User: How can a small protein cover a site that mixes exposed aromatic rings, a strand's polar backbone and charged side chains? The target is an ImmA/IrrE family metallo-endopeptidase from Bacillales, and the binder has 88 residues.

Target: MSDRIGKIIKFFEYMNPNIHISVYRSSQDPGVRSFLSFFGAEGAASLNLDTGAVDISINDDVFRKAMIYEELGHALQYHRDGHVDVGSIDYFRREIEVAECLIERASNDRLKLSEDEIKQTEINIKIYQDKLRNLEG

Starting binder: ETEAERAVRVVSRAYGDVDPDALREMFDEHRDFDERVLALGDDPEVRRLRRESTRAFLSALARRLFPDGNAPFFHFRSEAALRAFFGN

Computed backbone of the complex, before any changes:
């Protein structure tokens, strides 16, 4: 059985040799699942301020394509723009940017996402847009 | 090792040292408060209080775990989880 997550990560690293990521998978460390479950999440991406690498934590019991590409999208954003404060305008703009990119690629057949993945991504865009509007115009 | 302690250990790799006794106290205080609120019933005001208490706890936990505001970008499993983290 091929490791689809591993293939996506290797391709990302090949295309972005100057971006350092560290991937932590729940199949290799049960603490990853505990961390994610505590926040009701299946994946996470964060900038390690000490090393400059992007730490990506994922539940890998199921292949969640949208989740993998979202976290890698955040690695690109961290490389481009650096640190961002949670809940800030730029934090929500980054979430919207990644989600809209996924929808665009799905709409032109460059990324095959399930119907449920598309629906959830569209819901997330609306919620993040509401949060952004509430912070200001 | 409890589930919460395991989660903190994973986060500590990315964000530096975290005092496990202080985190355990935070978790214990939240659990004790939530149990007292649950004993009041399940009417809409109690449910609202539980949601607000949970949000306050997650906010306090995030400030402790991510003191520079460097919380992860999460892929939440559901709309409910997303709203719980940021508030409605």
């Amino acid at each position: 059985m091929s490791d689809r997550i591993g293939k996506i990560i290797k391709f990302f690293e090949y295309m972005n040799p100057n971006i350092h990521i560290s991937v932590y998978r729940s199949s290799q460390d049960p603490g990853v699942r505990s961390f994610l479950s505590f926040f009701g999440a299946e994946g996470a991406a964060s900038l390690n301020l000490d090393t400059g690498a992007v730490d990506i934590s994922i539940n890998d019991d199921v292949f969640r394509k949208a989740m993998i590409y979202e976290e890698l999208g955040h690695a690109l954003q961290y490389h481009r723009d650096g640190h961002v404060d949670v809940g800030s305008i730029d934090y929500f703009r980054r979430e919207i940017e990644v989600a809209e990119c996924l929808i665009e690629r799905a709409s032109n057949d460059r990324l095959k996402l399930s119907e449920d993945e598309i629906k959830q991504t569209e819901i997330n865009i609306k919620i993040y847009q509401d949060k952004l509007r509430n912070l200001e115009g | 090792e409890t589930e919460a302690e395991r989660a903190v250990r994973v986060v500590s790799r990315a964000y530096g040292d975290v005092d496990p006794d202080a985190l355990r106290e935070m978790f214990d205080e939240h659990r004790d408060f939530d149990e007292r609120v649950l004993a009041l019933g399940d009417d809409p005001e109690v449910r609202r209080l539980r949601r607000e208490s949970t949000r306050a706890f997650l906010s306090a936990l995030a400030r402790r775990l991510f003191p520079d505001g460097n919380a992860p970008f999460f892929h939440f499993r559901s709309e409910a989880a997303l709203r719980a983290f940021f508030g409605n």

Model: It has to bury nonpolar surface while finding partners for the polar groups it takes out of water. In the starting design, the binder's first three helices meet the target helix bearing F35, F38 and F39. A short binder strand pairs with target residues E42 to A45, and the fourth helix lies against target I127 and Y128. All structures and outcomes here are computed predictions, with no binding measurements behind them. Each design is compared with the parent sequence, the best one so far.

User: Before I order G16P, R31F and L82K together, do they hurt binding?

Model: Yes, predicted binding suffers. In the binder's fourth helix, L82 rests on target N124, I127 and Y128; lysine hydrogen-bonds to N124 and keeps Y128 but leaves I127. Binder F31 newly meets target F38, and P16 grazes target D50. A charge beside nonpolar surface may be the cost, but the replacements aren't separated here.

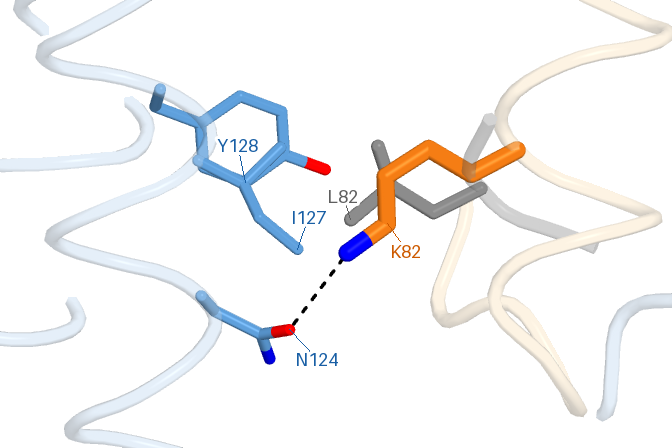
L82K beside target N124, I127 and Y128, with the old side chain gray, the new one orange and target residues blue. Each close-up shows one of several predicted models, with close polar atoms joined by dashes; only those that persist from model to model count as bonds in the text.

User: Is P20L with N70S and E79P an improvement or a regression?

Model: Neither; it is predicted to perform on par, so the parent sequence stays. Serine at binder loop position 70 gives up a hydrogen bond to the backbone of target L47. Binder P79 keeps target I123 and trades I127 for Q120, while position 20 stays off the interface.

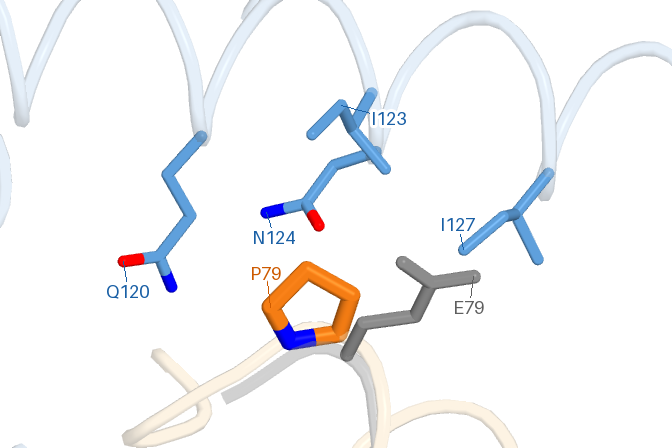
E79P with target Q120, I123, N124 and I127.

User: If F76V were the only difference, would binding remain the same?

Model: No, it is predicted to drop sharply, with no reliable placement of the binder. F76, on the binder's strand, only brushes target F39, G40, A41 and Y128, so its contacts don't explain the loss. The ring may support the binder's own fold.

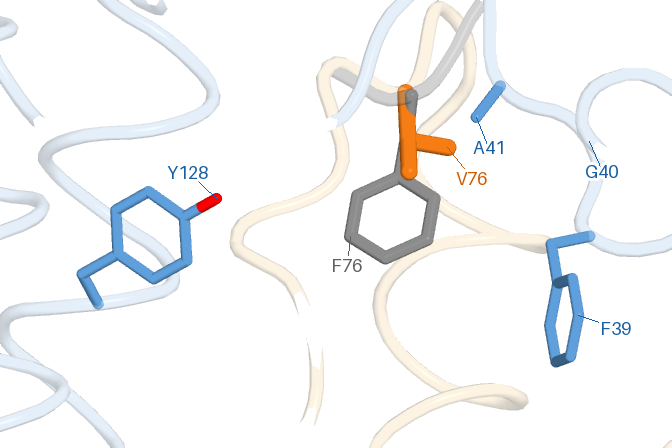
F76V with target F39, G40, A41 and Y128.

User: Would F74S, R83I and F86I be a step backward?

Model: Yes, modelled binding worsens greatly, and the complex becomes uncertain. In the parent sequence, F74 nestles among target F35, F39, A41 and A44, F86 meets target Y91, F92 and Y128, and R83 touches target I127. Removing rings from both aromatic patches is a plausible cause, though no single replacement can be blamed.

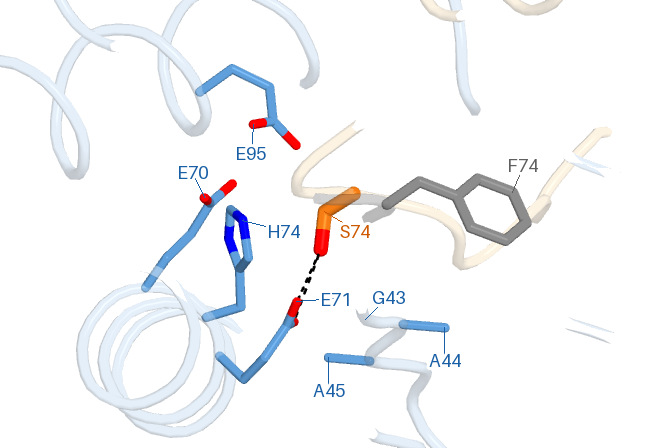
F74S with target G43, A44, A45, E70, E71, H74 and E95.

User: Does G16P alone gain or lose affinity?

Model: Neither; predicted affinity is conserved. This binder loop glycine has no lasting target contact, and proline only skims target D50. The earlier loss therefore probably involves R31F, L82K or the combination.

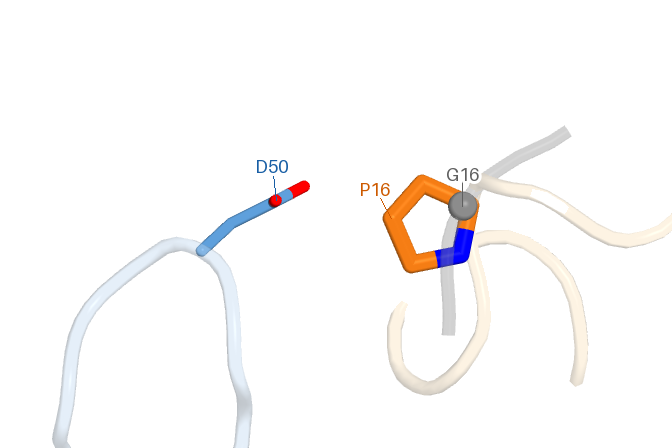
G16P near target D50.

User: Does binding rise after R6M?

Model: No, it stays flat in the prediction. From the binder's first helix, methionine lies against target P30 and G31 as arginine does, suggesting the charge is dispensable.

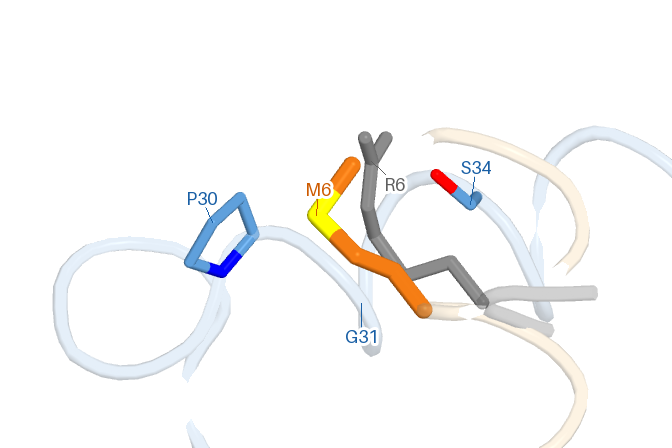
R6M with target P30, G31 and S34.

User: Before R6T goes on the order sheet, does it hurt binding?

Model: No, it is predicted to be essentially neutral. The shorter threonine keeps target G31 but loses P30, and binder N70 gains a hydrogen bond to target H83. Position 6 apparently needs little length either.

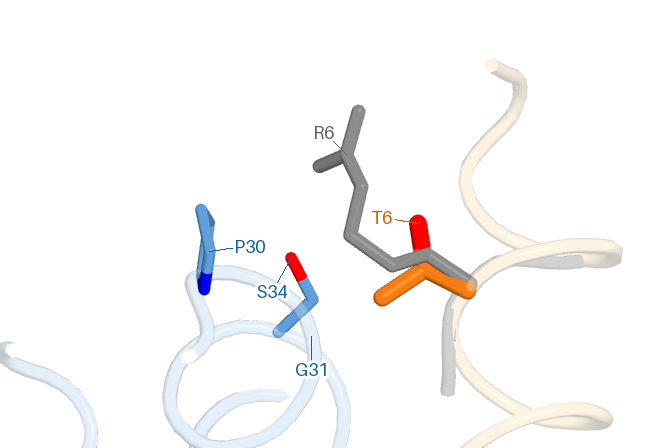
R6T with target P30, G31 and S34.

User: Is R6E with N70G and E79W an improvement or a regression?

Model: A large predicted regression, with no trustworthy bound arrangement to inspect. The replacements alter the binder residues facing target P30 and G31, L47 and H83, and I123 and I127, respectively. A negative charge near target D29, a looser loop or an oversized ring could each contribute.

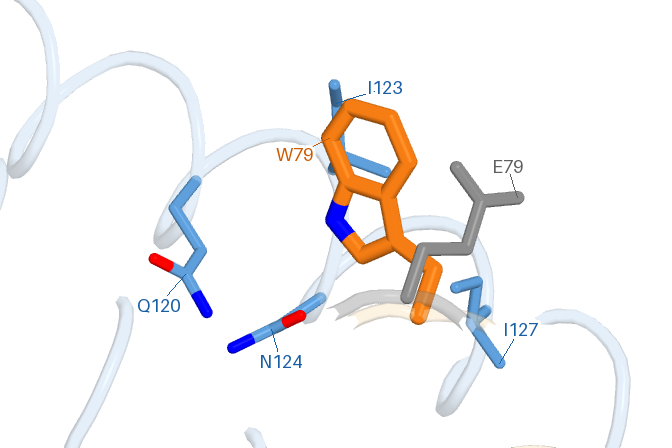
E79W with target Q120, I123, N124 and I127.

User: With R83P as the only difference, would binding stay the same?

Model: No, it is expected to decrease, and the binder's position becomes unclear. Its R83 leans on target I127 from the fourth helix. Proline lacks the backbone hydrogen that a helix uses, so it may distort this segment.

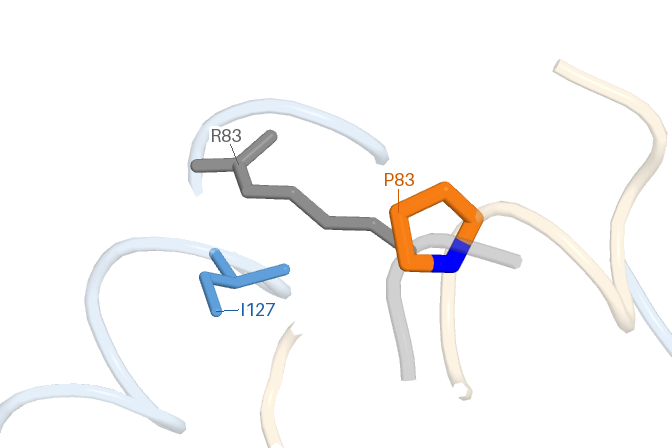
R83P with target I127.

User: Would V11W, L65W and A71I set the binder back?

Model: No, the prediction is more like standing still. Binder W11 keeps target F35 and I71 keeps target V86, but W65 loses leucine's contact with target F39. Binder L58 gains target V86 while G69 loses its backbone hydrogen bond there, so gains and losses may cancel. The starting design remains the parent sequence.

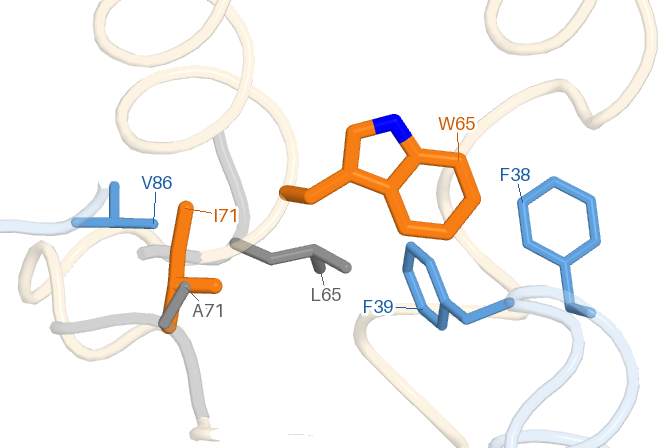
A71I and L65W with target F38, F39 and V86.

User: Explain whether A14L with G16P and A84L gains or loses affinity.

Model: It gains a great deal of predicted affinity, and all three replacements enter the parent sequence. In the binder's first helix, A14 hardly reaches target N48 and D55, whereas leucine settles against F35 and D55. Binder L58 also gains target F39. Binder P16 grazes target D50 and is neutral alone, and L84 has no persistent target contact. Better burial of target F35 by L14 is thus the likeliest explanation, though this design doesn't isolate it.

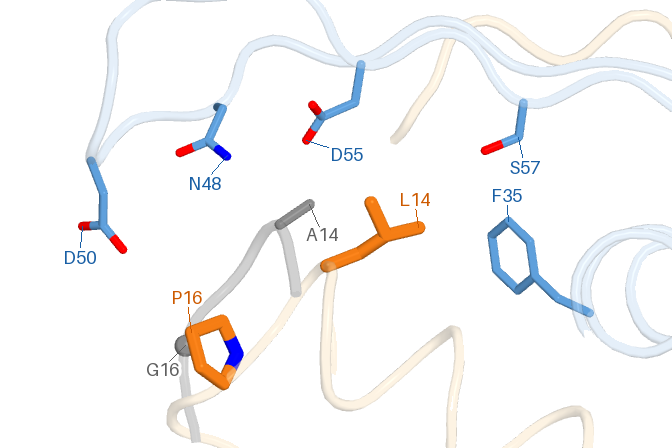
A14L and G16P with target F35, N48, D50, D55 and S57.

User: Determine whether binding rises after V11R, F73Y and E79Y.

Model: No, predicted binding falls steeply, and no dependable complex emerges. Arginine puts a charge where binder V11 meets target F35. Tyrosine adds a hydroxyl to binder F73, already enclosed by target H74, Y78, V84, Y91, R94 and E95. Either could be disruptive, as could the new ring at binder position 79.

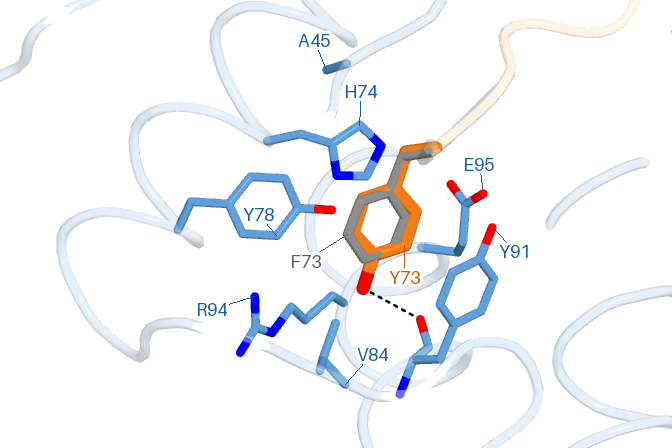
F73Y with target A45, H74, Y78, V84, Y91, R94 and E95.

User: Before I order V11L, does it hurt binding?

Model: No, it is actually predicted to help, and it joins the parent sequence. Both side chains touch target F35 from the first helix, while binder F57 and F66 lose target F38 and F39, respectively. The contacts alone don't explain the gain; leucine may simply fit the ring better.

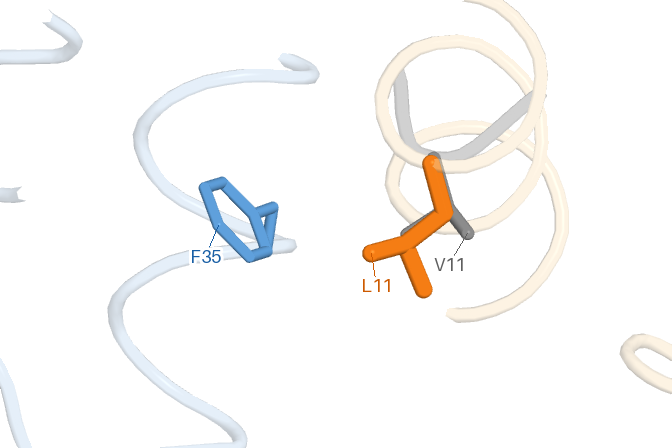
V11L with target F35.

User: Is A7I with R31F and V37L an improvement or a regression?

Model: A predicted improvement, and all three carry forward. Binder I7 meets target S34, F35 and F38 as alanine does, but offers more nonpolar surface. In the second helix, F31 reaches target F38, which arginine doesn't, and binder H30 and F57 also close on that ring. Binder L37 stays off the interface. Fuller enclosure of target F38 may be the benefit.

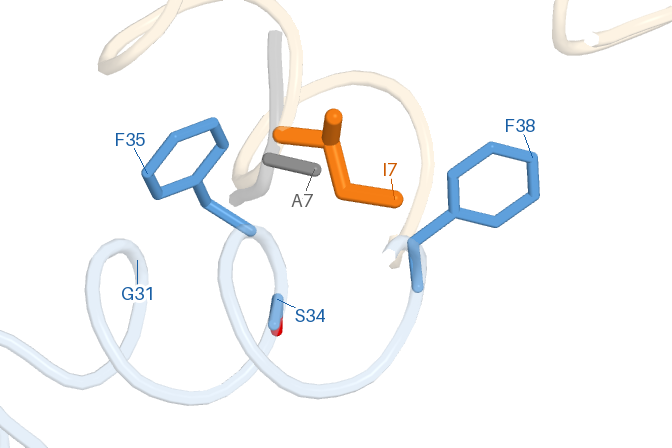
A7I with target G31, S34, F35 and F38.

User: If I7A were the only change to that parent sequence, would binding hold?

Model: No, computed binding decreases sharply. Alanine keeps target F38 but loses S34 and F35, and binder E3 and H30 lose packing against target S34 and F38, respectively. This isolates position 7: in this background, isoleucine's bulk appears important for seating the first helix.

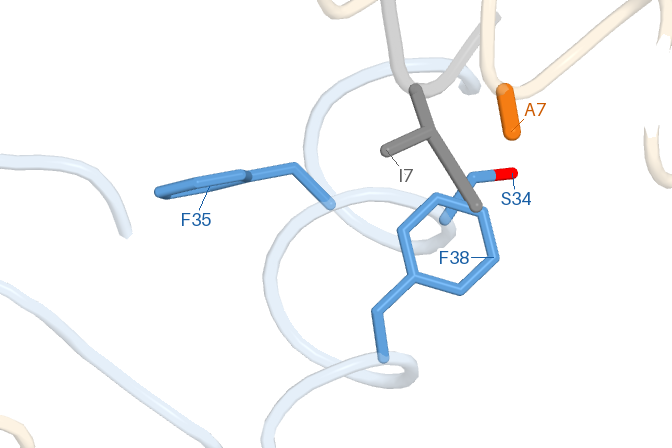
I7A with target S34, F35 and F38.

User: Would L14N be a step backward?

Model: Yes, predicted binding worsens greatly. Leucine presses on target F35 and D55, whereas asparagine scarcely reaches F35. The two are similar in size, which suggests that this position needs nonpolar character.

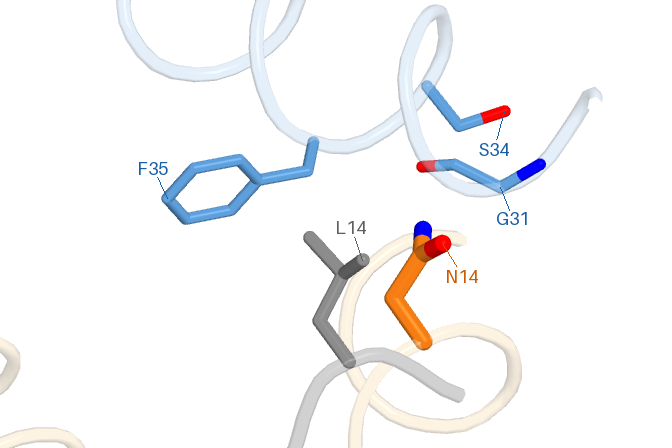
L14N with target G31, S34 and F35, the old binder superimposed on the new pose.

User: Does I7A with L14A and F73H gain or lose affinity?

Model: It loses much of its predicted affinity. Binder A7 retains only target F38, and A14 has no stable contact. Binder H73 keeps the backbone bond to target A45 and most of the pocket, losing V84 but hydrogen-bonding to E95. Since I7A alone is very costly, histidine's own effect is unresolved.

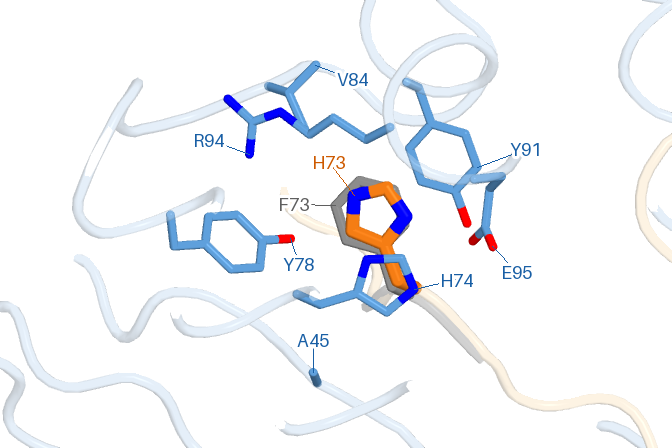
F73H with target A45, H74, Y78, V84, Y91, R94 and E95.

User: Does binding rise after L11V, R13W and F86D?

Model: No, modelled binding falls a long way. Binder V11 still meets target F35, and W13 keeps target Y24. Binder F86 lies against target Y91, F92, Y128 and K131, whereas aspartate merely brushes F92. A small charged group probably suits that aromatic patch poorly, although undoing V11L may also contribute.

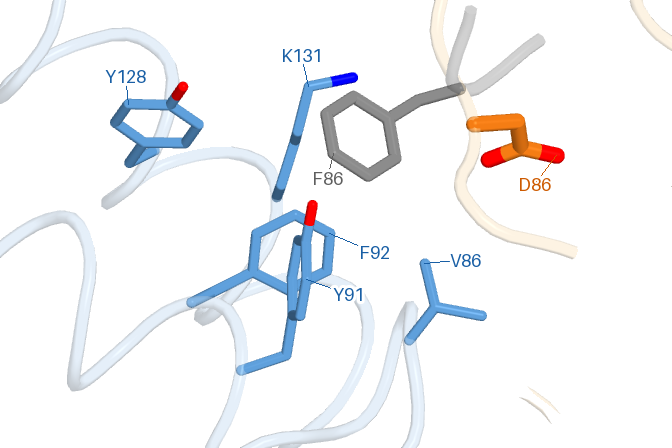
F86D with target V86, Y91, F92, Y128 and K131.

User: Before I order I7A with P20L and D34Q, do they hurt binding?

Model: Yes, predicted binding suffers badly. Binder A7 again loses target S34 and F35. Positions 20 and 34, in the binder's second helix, make no lasting target contact before or after, so I7A could account for the loss.

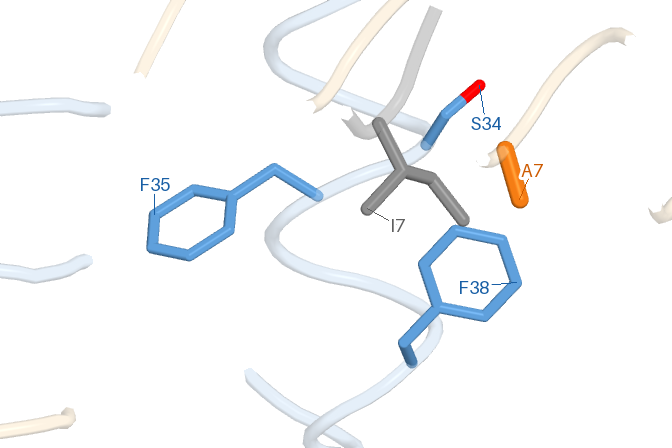
I7A with target S34, F35 and F38.

User: Which design comes out best overall?

Model: The one carrying A7I, V11L, A14L, G16P, R31F, V37L and A84L. It is predicted to bind far better than the start, with a confidently modelled interface.

Its sequence: ETEAERIVRVLSRLYPDVDPDALREMFDEHFDFDERLLALGDDPEVRRLRRESTRAFLSALARRLFPDGNAPFFHFRSEAALRLFFGN

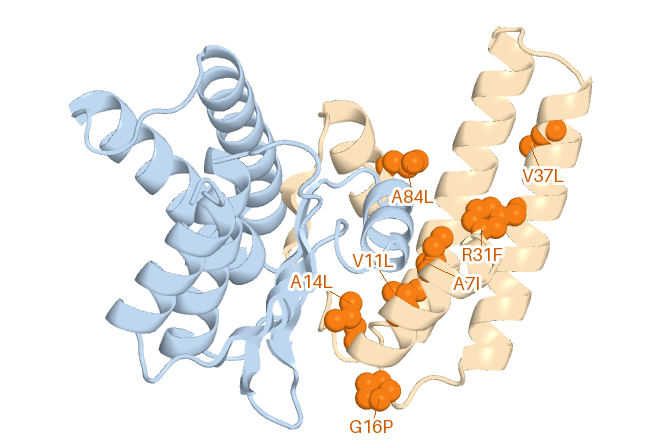
The whole final complex, with the target pale blue, the binder pale orange and side chains that differ from the start as orange spheres.

User: What does this target want from a binder?

Model: The predictions favor nonpolar cover over target F35, F38 and F39. The clearest evidence is in the binder's first helix: isoleucine at 7 and leucine at 11 and 14, each supported by a single replacement. Binder F27, H30, F31, F57, L58 and L61 complete that cover, though F31's separate value is unknown.

They also favor keeping the binder's strand, with F73 and H75 bonded to the target's backbone, F73 in its pocket, F74 against target F35 and F39, and the nearby R77 paired with target E42. Binder F86 suits the aromatic patch at target Y91, F92 and Y128. Evidence for the rings at binder positions 73, 74 and 86 comes only from combined replacements, whereas F76 matters on its own despite little contact.

Binder position 6 tolerates methionine or threonine, and 16 accepts glycine or proline. The predictions argue against alanine at 7, a polar residue at 14, valine at 76 and proline at 83, and, less certainly, against charges at 11, 82 or 86, where the binder meets the target's nonpolar surface.